Target, the UPF0125 protein SALB1_3432 from unclassified *Salinisphaera*, numbered along the chain shown: MKQVDVVFALPGRCWRESVRIQAHATAAQVANASGLDAVCRAETGQAPSAYGVYGRKIGGEQVIADGQRLELYRPLTADPRERRRRRAGTDGAAPTA
Starting binder, a nanobody, also numbered straight along its chain: QVQLVESGGGLVQAGGTLKLSCAASGSISSLINVAWYRQAPGKQRELVASISIFGSIDYADSVKGRFTISKDNAENTLYLRMNSLKPEDTAVYYCKALSLSGGELTTYWGQGTQVTVSS

Here is the predicted structure of the unmutated complex.
């Protein structure tokens, strides 16, 4: 068993969850178990663009060590440049520049 | 507020089958991830299986090929079908749900159902 923290951030919003899971669980398995993959899909309409540990991108098949923090990177369509074209308060339009 | 109630636990012989149910009620439209966890005596609670509202499913390696998680959105019920049960599957099984509402995540746990597998 291991304990992994998972984080997902959008501009002005951040979600954090902790997961206790089997020791050989991969980044993809941890992300799904945390529920933050589903948060990303619900908030942006797309899956995370990448996973990371300590600011470094990793593959979804990489095993996450006990006590590490898994980072879910926002979808490319949530790029800050695309976001500027959409103002806060508009109905659920997909993130664009 | 979400209420989770597990049922279907019991005593079964090794090699047997059980089907656990977790009935969800209350403000359930915001649920985005549901899972089964278990806690054996003297051990910490561990993930058994999970499913997201987008269809992503994961299993602990110790149960792959023997256990099947599923859900029925019309009945608001999460299931765990457990085949080929072993004594080491003996544990209290818990239902867990994550709710996302207005950007806020909330975790709900059921009270658990005992599964005992005799040799």
């Amino acid at each position: 068993m291991k304990q992994v923290d998972v984080v997902f951030a959008l501009p002005g919003r951040c979600w954090r969850e902790s997961v206790r899971i089997q020791a050989h669980a991969t980044a993809a398995q941890v992300a799904n178990a945390s529920g933050l993959d589903a948060v990303c899909r619900a908030e942006t309409g797309q899956a995370p663009s990448a996973y990371g540990v300590y600011g470094r991108k990793i593959g979804g098949e990489q095993v996450i060590a006990d006590g590490q923090r898994l980072e879910l990177y926002r979808p490319l369509t949530a790029d800050p440049r695309e976001r500027r074209r959409r103002r806060a308060g508009t109905d659920g339009a997909a993130p664009t520049a | 507020q979400v209420q989770l109630v597990e049922s279907g636990g019991g005593l079964v012989q090794a090699g047997g089958t059980l089907k656990l149910s977790c009935a969800a009620s209350g403000s359930i439209s915001s649920l985005i991830n549901v899972a089964w966890y278990r806690q054996a005596p003297g051990k910490q609670r561990e993930l058994v299986a999970s499913i997201s509202i987008f269809g992503s499913i994961d299993y602990a390696d110790s149960v792959k090929g023997r256990f099947t998680i599923s859900k029925d959105n019309a009945e608001n019920t999460l299931y765990l079908r457990m085949n080929s049960l072993k004594p080491e599957d003996t544990a209290v099984y818990y239902c867990k749900a994550l709710s996302l509402s207005g950007g806020e995540l909330t975790t709900y746990w059921g009270q658990g159902t005992q599964v005992t597998v005799s040799s």

The structures and the binding outcomes below all come from computer prediction; none of them was measured in a laboratory.

### Step 1: I32F, G102Q, G103Q

Q: The first template is the starting nanobody. Its Ile32, in CDR1, lies against the target's Ala38 and Val39. In CDR3, Gly102 has no steady contact with the target, while Gly103 makes a hydrogen bond to Trp15 through its own backbone. Evaluate I32F with G102Q and G103Q: better binder, worse binder, or equivalent?

A: Worse binder, and by a wide margin in the prediction. The template stays as it was. The model finds no dependable placement for the changed nanobody, so there are no new contacts to read. All three substitutions add bulk, and one or more of them may not fit, but this step can't say which.

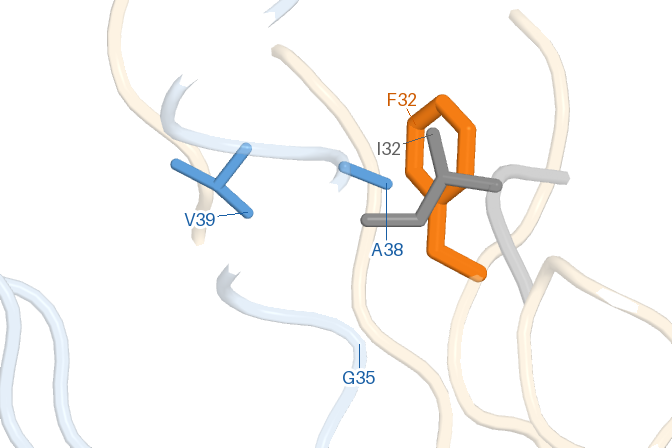
I32F near the target's Gly35, Ala38 and Val39, with the old side chain in gray, the new one in orange and the target's residues in blue. Here and below, any dashes link polar atoms that lie close in one sampled model; the text counts only contacts that most of the models share.

### Step 2: I57L, T107I

Q: Ile57, in CDR2, only grazes the target's Asn32. Thr107, late in CDR3, lightly touches Glu17. If it isn't too much trouble, could you let me know whether I57L together with T107I is likely to hurt the interaction with the target?

A: Yes, it likely hurts it, and the predicted loss is large. The template is kept. Again the model can't settle the nanobody on the target. T107I puts a greasy side chain beside an acidic residue, which is a plausible handicap. Still, the old contacts are so slight that they don't really explain a loss of this size.

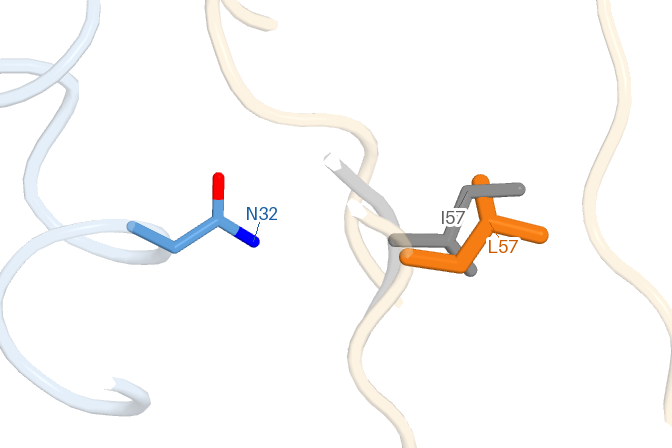
I57L beside the target's Asn32, with the variant laid onto the earlier design's pose.

### Step 3: F54I, L105M

Q: Phe54, in CDR2, rests on the target's Ala38 and on Arg41. Leu105, in CDR3, sits against Trp15, Glu17 and Val39. Characterise the effect of F54I plus L105M on binding to the target.

A: Unfavourable: predicted binding suffers badly, and the template doesn't change. No reliable pose emerges. Both positions touch the target in several places, and F54I gives up an aromatic ring for a smaller side chain. That may weaken the contact with Ala38 and Arg41, although the share owed to L105M is unknown.

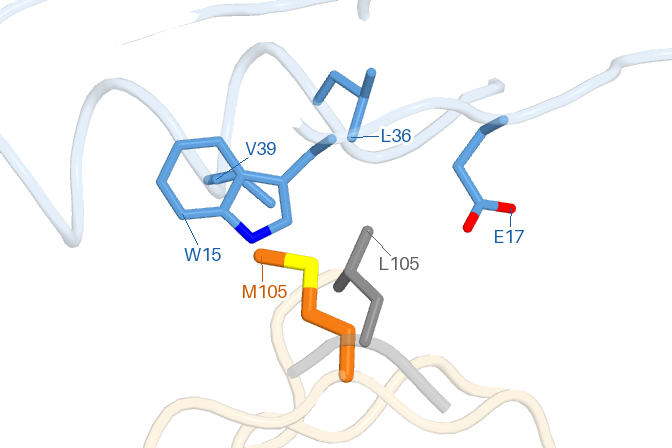
L105M near the target's Trp15, Glu17, Leu36 and Val39, with the variant laid onto the earlier design's pose.

### Step 4: N33D, L105I

Q: Asn33, in CDR1, makes a hydrogen bond to the backbone of the target's Asn32 and lies against Gly35. Leu105 is still in its place against Trp15, Glu17 and Val39. What's the likely effect of N33D and L105I together?

A: Likely a loss in binding, and a large one. The template carries on unchanged. The model has no trustworthy placement to show. N33D swaps a neutral side chain for a negatively charged one, and L105I changes the shape of a greasy one. Either might upset its neighbourhood, and the pair was not separated here.

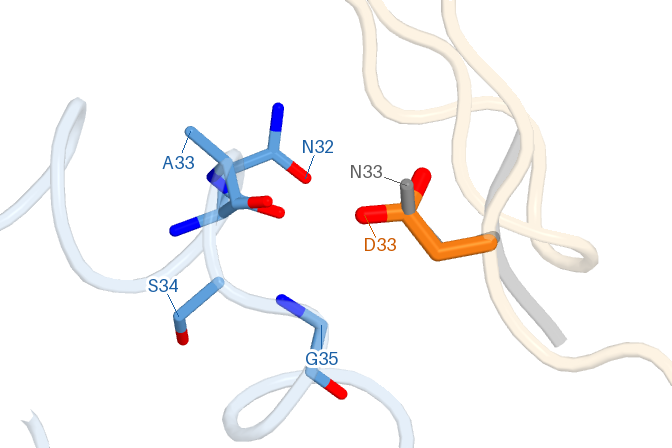
N33D near the target's Asn32, Ala33, Ser34 and Gly35, with the variant laid onto the earlier design's pose.

### Step 5: N33S, D58P

Q: Asn33 has the contacts just described. Asp58, in CDR2, lies against the target's Gln29 and Asn32 and also hydrogen-bonds to Asn32. Evaluate N33S with D58P: better binder, worse binder, or equivalent?

A: Equivalent, as far as the model can tell, so the template is not replaced. Ser33 now just skims Asn32 and Ala38. Pro58 still rests on Gln29 and Asn32 but has lost the hydrogen bond. Two polar contacts vanish at little predicted cost, which suggests that neither was holding much of the interface together.

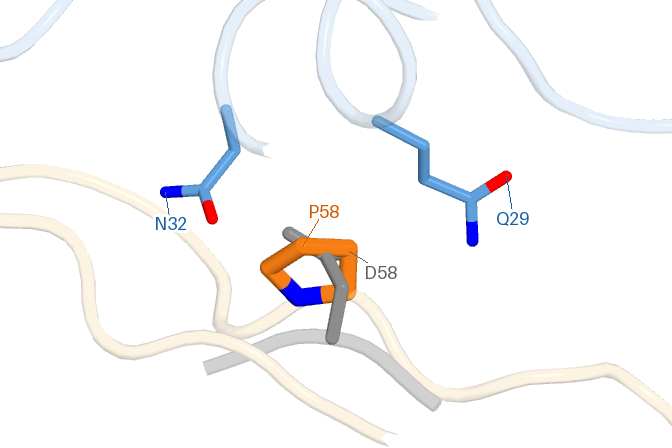
D58P beside the target's Gln29 and Asn32.

### Step 6: G102Q

Q: Gly102, in CDR3, has no steady contact with the target. Here it is changed alone. If it isn't too much trouble, could you let me know whether G102Q is likely to hurt the interaction with the target?

A: No, the interaction probably stays the same. The template is retained. Gln102 finds no steady partner on the target either, which fits a position that sits away from the contact surface. This also helps with the first step: since G102Q is tolerated by itself, the predicted collapse there more likely came from I32F, G103Q or the combination.

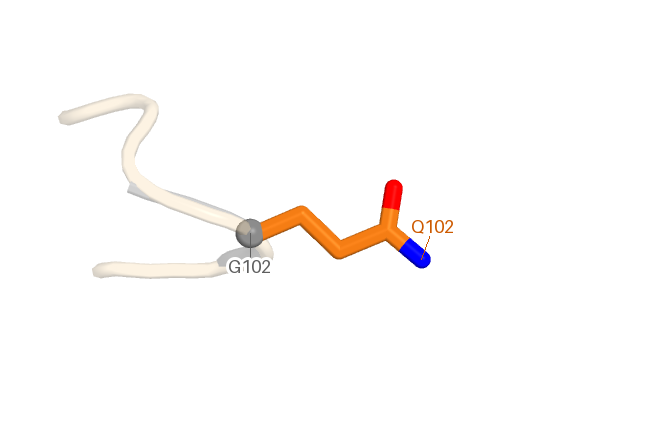
G102Q in CDR3, with no target residue close enough to be drawn.

### Step 7: S52T, F54I, I57L

Q: All three positions are in CDR2. Ser52 lightly touches the target's Asn32 and Ala38, Phe54 rests on Ala38 and Arg41, and Ile57 grazes Asn32. Characterise the effect of S52T, F54I and I57L on binding to the target.

A: Unfavourable: binding is predicted to suffer heavily, and the template remains in place. No dependable pose comes out. Phe54 has the most contact to lose of the three, and the smaller, non-aromatic Ile may fill its place poorly. F54I and I57L have each now appeared in two losing combinations, but neither has been tried alone.

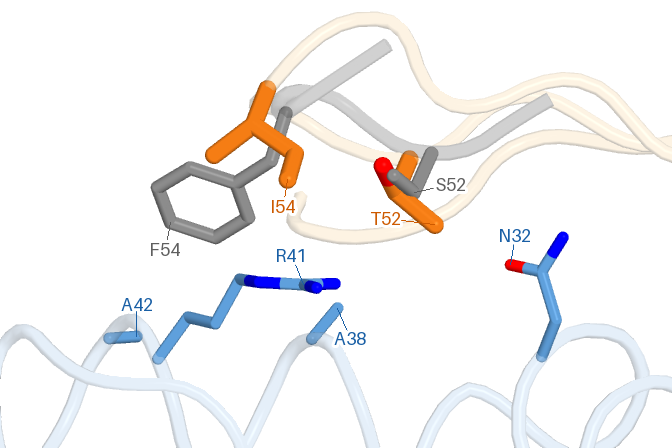
F54I and S52T near the target's Asn32, Ala38, Arg41 and Ala42.

### Step 8: D58G, L100N

Q: Asp58 touches the target's Gln29 and Asn32, with a hydrogen bond to Asn32. Leu100, in CDR3, lies against Val39 and Glu43. What's the likely effect of D58G with L100N?

A: Likely a loss in binding, again a large one, and the template holds. The model can't place this variant with any assurance. L100N puts a polar side chain where a greasy one had met Val39, a likely mismatch. D58G may add to the trouble, though losing the hydrogen bond at position 58 was tolerated when Pro stood there.

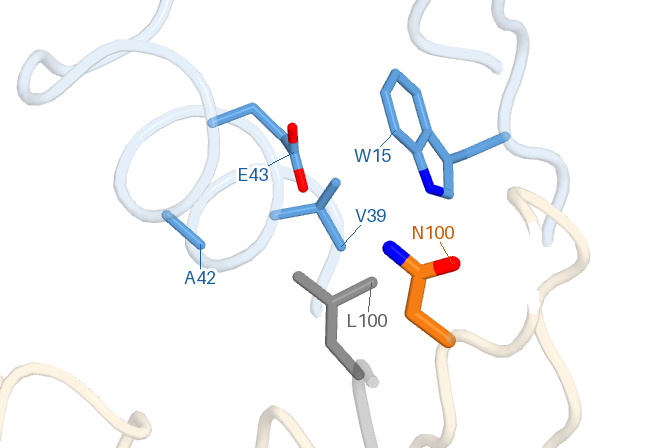
L100N near the target's Trp15, Val39, Ala42 and Glu43.

### Step 9: F54Y, T107R

Q: Phe54 rests on the target's Ala38 and Arg41, and Thr107 lightly touches Glu17. Evaluate F54Y with T107R: better binder, worse binder, or equivalent?

A: Better binder, according to the prediction, and a clear gain. Both substitutions are carried forward, so the template now has Tyr54 and Arg107. Tyr54 keeps the contacts with Ala38 and Arg41 and adds a hydrogen bond to the backbone of Ala42. Arg107 lies along Glu17 and forms a salt bridge with it. A ring that gains a polar group and a positive charge facing a negative one both make chemical sense, but this step doesn't divide the credit.

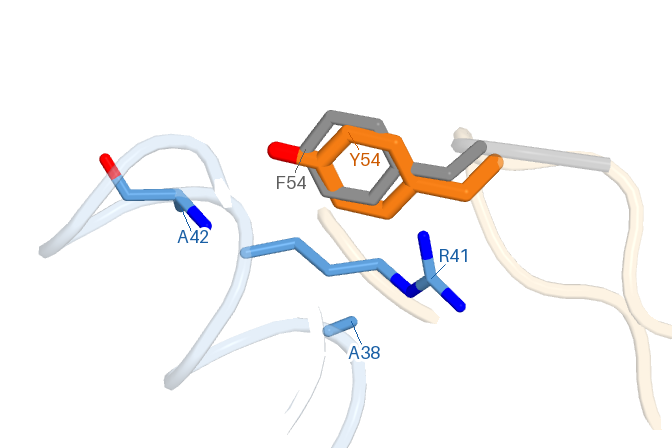
F54Y near the target's Ala38, Arg41 and Ala42.

### Step 10: N33F

Q: In the template, Asn33 hydrogen-bonds to the backbone of the target's Asn32 and lies against Gly35. If it isn't too much trouble, could you let me know whether N33F is likely to hurt the interaction with the target?

A: No, it should actually help, and the predicted gain is large. Phe33 joins the template. It gives up the hydrogen bond but spreads over Ala33, Ser34 and Gly35. Elsewhere, the binder's Leu98 comes to rest on Glu17 and Gly35, while Arg107 lies less closely along Glu17. Because this is a single substitution, the gain belongs to it. The likely reason is that a large aromatic side chain covers more of this patch of small residues than Asn can.

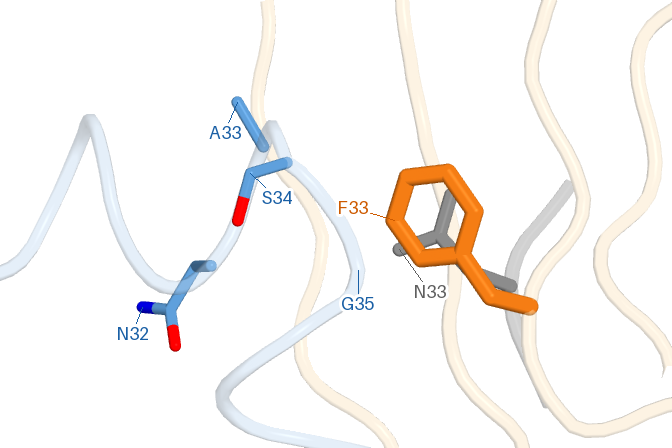
N33F near the target's Asn32, Ala33, Ser34 and Gly35.

### Step 11: Y59N, L105N

Q: Tyr59, at the end of CDR2, lightly touches the target's Gln22. Leu105 sits against Trp15, Glu17 and Val39. Characterise the effect of Y59N plus L105N on binding to the target.

A: Unfavourable: predicted binding drops sharply, and the template is left alone. The model offers no pose worth reading. L105N places a polar side chain against Trp15 and Val39, where a greasy one had been, and that is the likelier source of harm. Y59N can't be cleared, since the two came together.

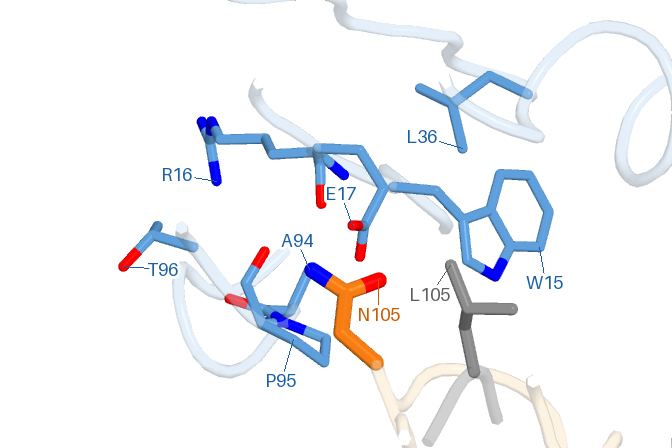
L105N near the target's Trp15, Arg16, Glu17, Leu36, Ala94, Pro95 and Thr96, with the variant laid onto the earlier design's pose.

### Step 12: S52L, Y54F, G103L

Q: Ser52 grazes the target's Ala38. Tyr54 rests on Ala38, Arg41 and Ala42, with its hydrogen bond to the backbone of Ala42. Gly103 makes its backbone hydrogen bond to Trp15. What's the likely effect of S52L, Y54F and G103L together?

A: Likely a loss in binding, and a large one, so the template stands. This time a pose can be read, and the nanobody has shifted. Leu52 lies on Ala38 and Arg41, Phe54 moves to Gly45, and Leu103 presses on Arg13 and Trp15 without the old hydrogen bond. Phe33 leaves Ala33, Ser34 and Gly35 for Ala38. The added bulk at 52 and 103 may be what pushes the binder out of place.

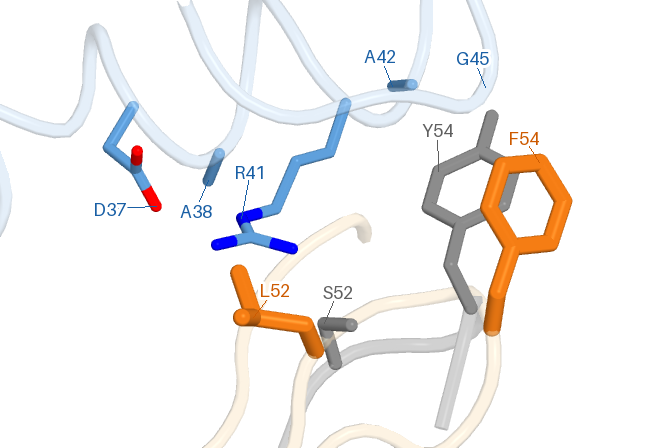
Y54F and S52L near the target's Asp37, Ala38, Arg41, Ala42 and Gly45, with the old binder laid onto the new pose.

### Step 13: V34A, S52N, D58F

Q: Val34, in CDR1, has no steady contact with the target. Ser52 grazes Ala38, and Asp58 now only skims Gln29, Asn32 and Ala33. Evaluate V34A, S52N and D58F: better binder, worse binder, or equivalent?

A: Better binder, in the model's estimate, by a clear step. All three substitutions enter the template. Ala34 still touches nothing. Asn52 hydrogen-bonds to Asn32 and rests on Ala38. Phe58 settles over Ile21, Gln22, Gln29 and Ala33, and the neighbouring Asp61 gains hydrogen bonds to Gln22. Tyr54 loses its packing on Ala42. The broad new contact of the aromatic Phe58 is a likely contributor, but the three were not tested apart.

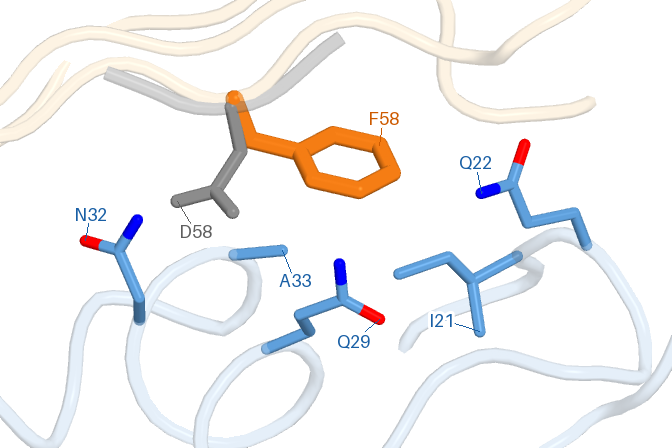
D58F near the target's Ile21, Gln22, Gln29, Asn32 and Ala33.

### Step 14: R107S

Q: In the template, Arg107 forms a salt bridge with the target's Glu17. If it isn't too much trouble, could you let me know whether R107S is likely to hurt the interaction with the target?

A: No, the interaction probably stays the same, and the template keeps Arg107. Ser107 merely brushes Glu17, and the hydrogen bond from Asn52 to Asn32 disappears as well. The binder's Lys96 also forms a salt bridge with Glu17, which may be why a second positive charge there is not essential.

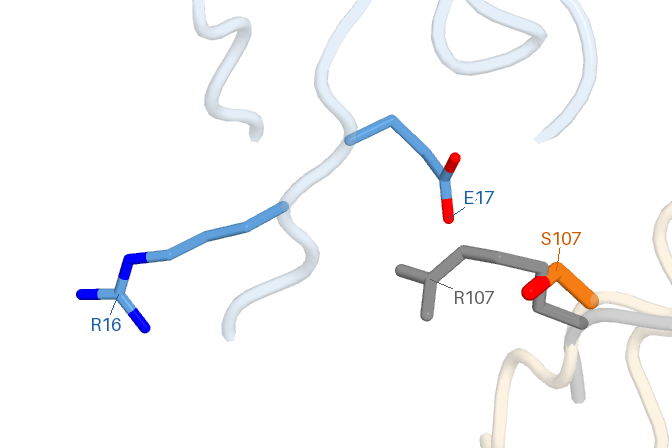
R107S near the target's Arg16 and Glu17.

### Step 15: F33Y

Q: Phe33 covers the target's Ala33, Ser34 and Gly35. Characterise the effect of F33Y on binding to the target.

A: Neutral: predicted binding is unaltered, and the template keeps Phe33. Tyr33 holds the same three contacts and adds a hydrogen bond to the backbone of Ala33. Against that, Leu47 lets go of Ile21, and Phe58 loses its contact with Gln22 and Gln29. The aromatic ring seems to be what this position needs, with the extra polar group bringing no net benefit.

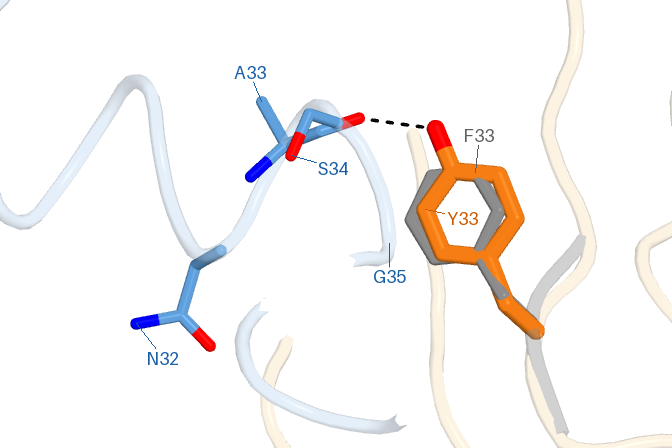
F33Y near the target's Asn32, Ala33, Ser34 and Gly35.

### Step 16: Y54I, K96D

Q: Tyr54 lies on the target's Ala38 and Arg41 and hydrogen-bonds to the backbone of Ala42. Lys96, in CDR3, forms a salt bridge with Glu17. What's the likely effect of Y54I with K96D?

A: Likely a loss in binding, and a large one. The template is unchanged. Ile54 keeps only Arg41, and Asp96 has no steady contact at all. Phe33 also leaves Ser34, and Leu47 leaves Val19 and Ile21. K96D sets a negative charge near the negative Glu17, where repulsion is expected, while Y54I loses both the ring and the hydrogen bond. The two effects can't be separated.

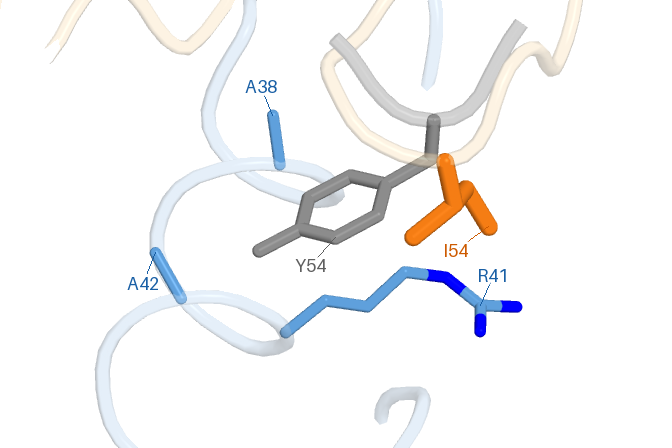
Y54I near the target's Ala38, Arg41 and Ala42.

### Step 17: F33S

Q: Phe33 again covers the target's Ala33, Ser34 and Gly35. Evaluate F33S: better binder, worse binder, or equivalent?

A: Worse binder, by a plain margin in the prediction, so Phe33 stays in the template. Ser33 barely reaches Gly35. Leu47 loses Val19 and Ala33, and Leu105 loses Val39. Ser is probably too small to cover the patch that the aromatic ring had filled.

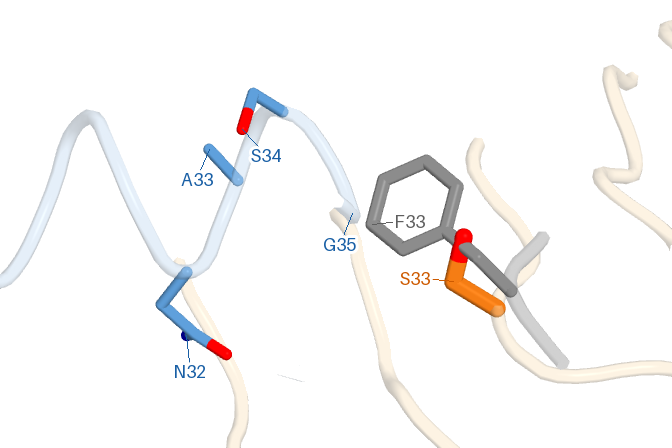
F33S near the target's Asn32, Ala33, Ser34 and Gly35.

### Step 18: I32V

Q: Ile32 lies against the target's Ala38 and Val39. If it isn't too much trouble, could you let me know whether I32V is likely to hurt the interaction with the target?

A: No, the interaction probably stays the same, and the template keeps Ile32. Val32 touches Ala38, Val39 and Ala42, though only lightly. Val is a little smaller than Ile but just as greasy, which probably explains why the change is tolerated.

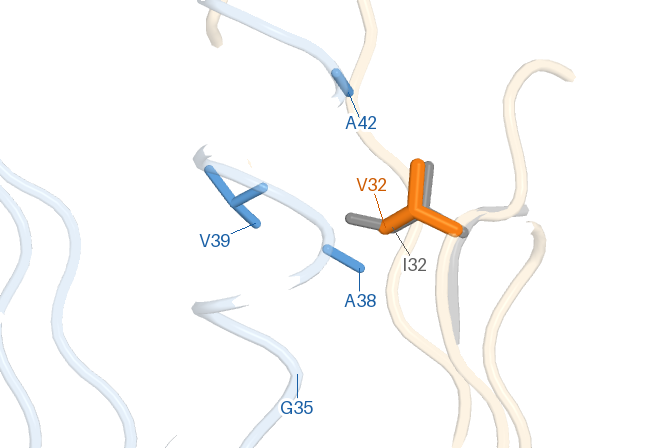
I32V near the target's Gly35, Ala38, Val39 and Ala42.

### Step 19: N52Q, L100V

Q: Asn52 hydrogen-bonds to the target's Asn32 and rests on Ala38. Leu100 lies against Val39 and Glu43. Characterise the effect of N52Q plus L100V on binding to the target.

A: Unfavourable: binding is predicted to suffer greatly, and the template is kept. Gln52 still rests on Ala38 and now bonds to the backbone of Asn32, and Ser56 gains a hydrogen bond to Asn32. Val100, though, only skims Val39 and Glu43. Leu47 loses Ile21, Phe58 loses Gln22, and Leu105 loses Val39. The shorter Val100 may reach the target less well, but the listed contacts don't fully account for so large a drop.

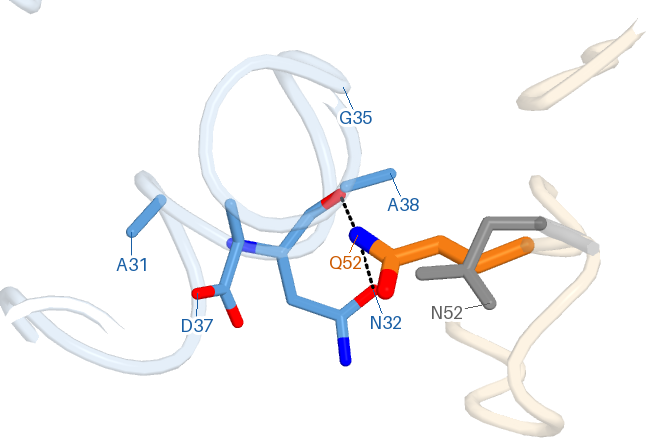
N52Q near the target's Ala31, Asn32, Gly35, Asp37 and Ala38.

### The final design

The best design is the template as it stood after step 13. It differs from the starting nanobody by N33F, V34A, S52N, F54Y, D58F and T107R, and it is predicted to bind far better than the start.

Final binder: QVQLVESGGGLVQAGGTLKLSCAASGSISSLIFAAWYRQAPGKQRELVASINIYGSIFYADSVKGRFTISKDNAENTLYLRMNSLKPEDTAVYYCKALSLSGGELTRYWGQGTQVTVSS

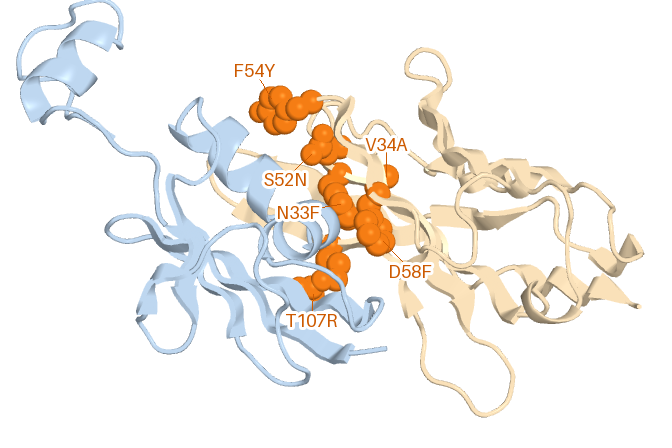
The whole final complex, with the target in pale blue, the binder in pale orange and the side chains that differ from the start as orange spheres.

### What this target wants from a binder

The predictions favor aromatic side chains where CDR1 and CDR2 meet the target's small and greasy residues. Position 33 is the best-supported case: Phe gives a large gain over Asn, Tyr does as well as Phe, and Ser is worse. Position 54 also seems to want a ring, ideally Tyr, which reaches the backbone of Ala42. Ile appeared there in three losing steps, though always with other substitutions. Phe58 arrived in a winning group and covers Ile21, Gln22, Gln29 and Ala33, so it is promising but not proven alone. The same goes for Asn52.

A second group of positions favors greasy side chains of the right size. Ile32 can become Val without predicted harm. Leu100 and Leu105 face Val39, and every replacement tried at either one came in a losing combination, so leaving them as Leu is the cautious choice. Gly103, which bonds to Trp15 through its backbone, is also best left alone, since both larger replacements were in losing steps.

Near Glu17, positive charge suits the target. Lys96 and Arg107 both pair with it, yet Arg107 can be swapped for Ser at no predicted cost. What to avoid is a negative charge at 96, polar side chains at 100 and 105, and small ones at 33. Position 102 points at nothing on the target and is free to vary, at least to Gln.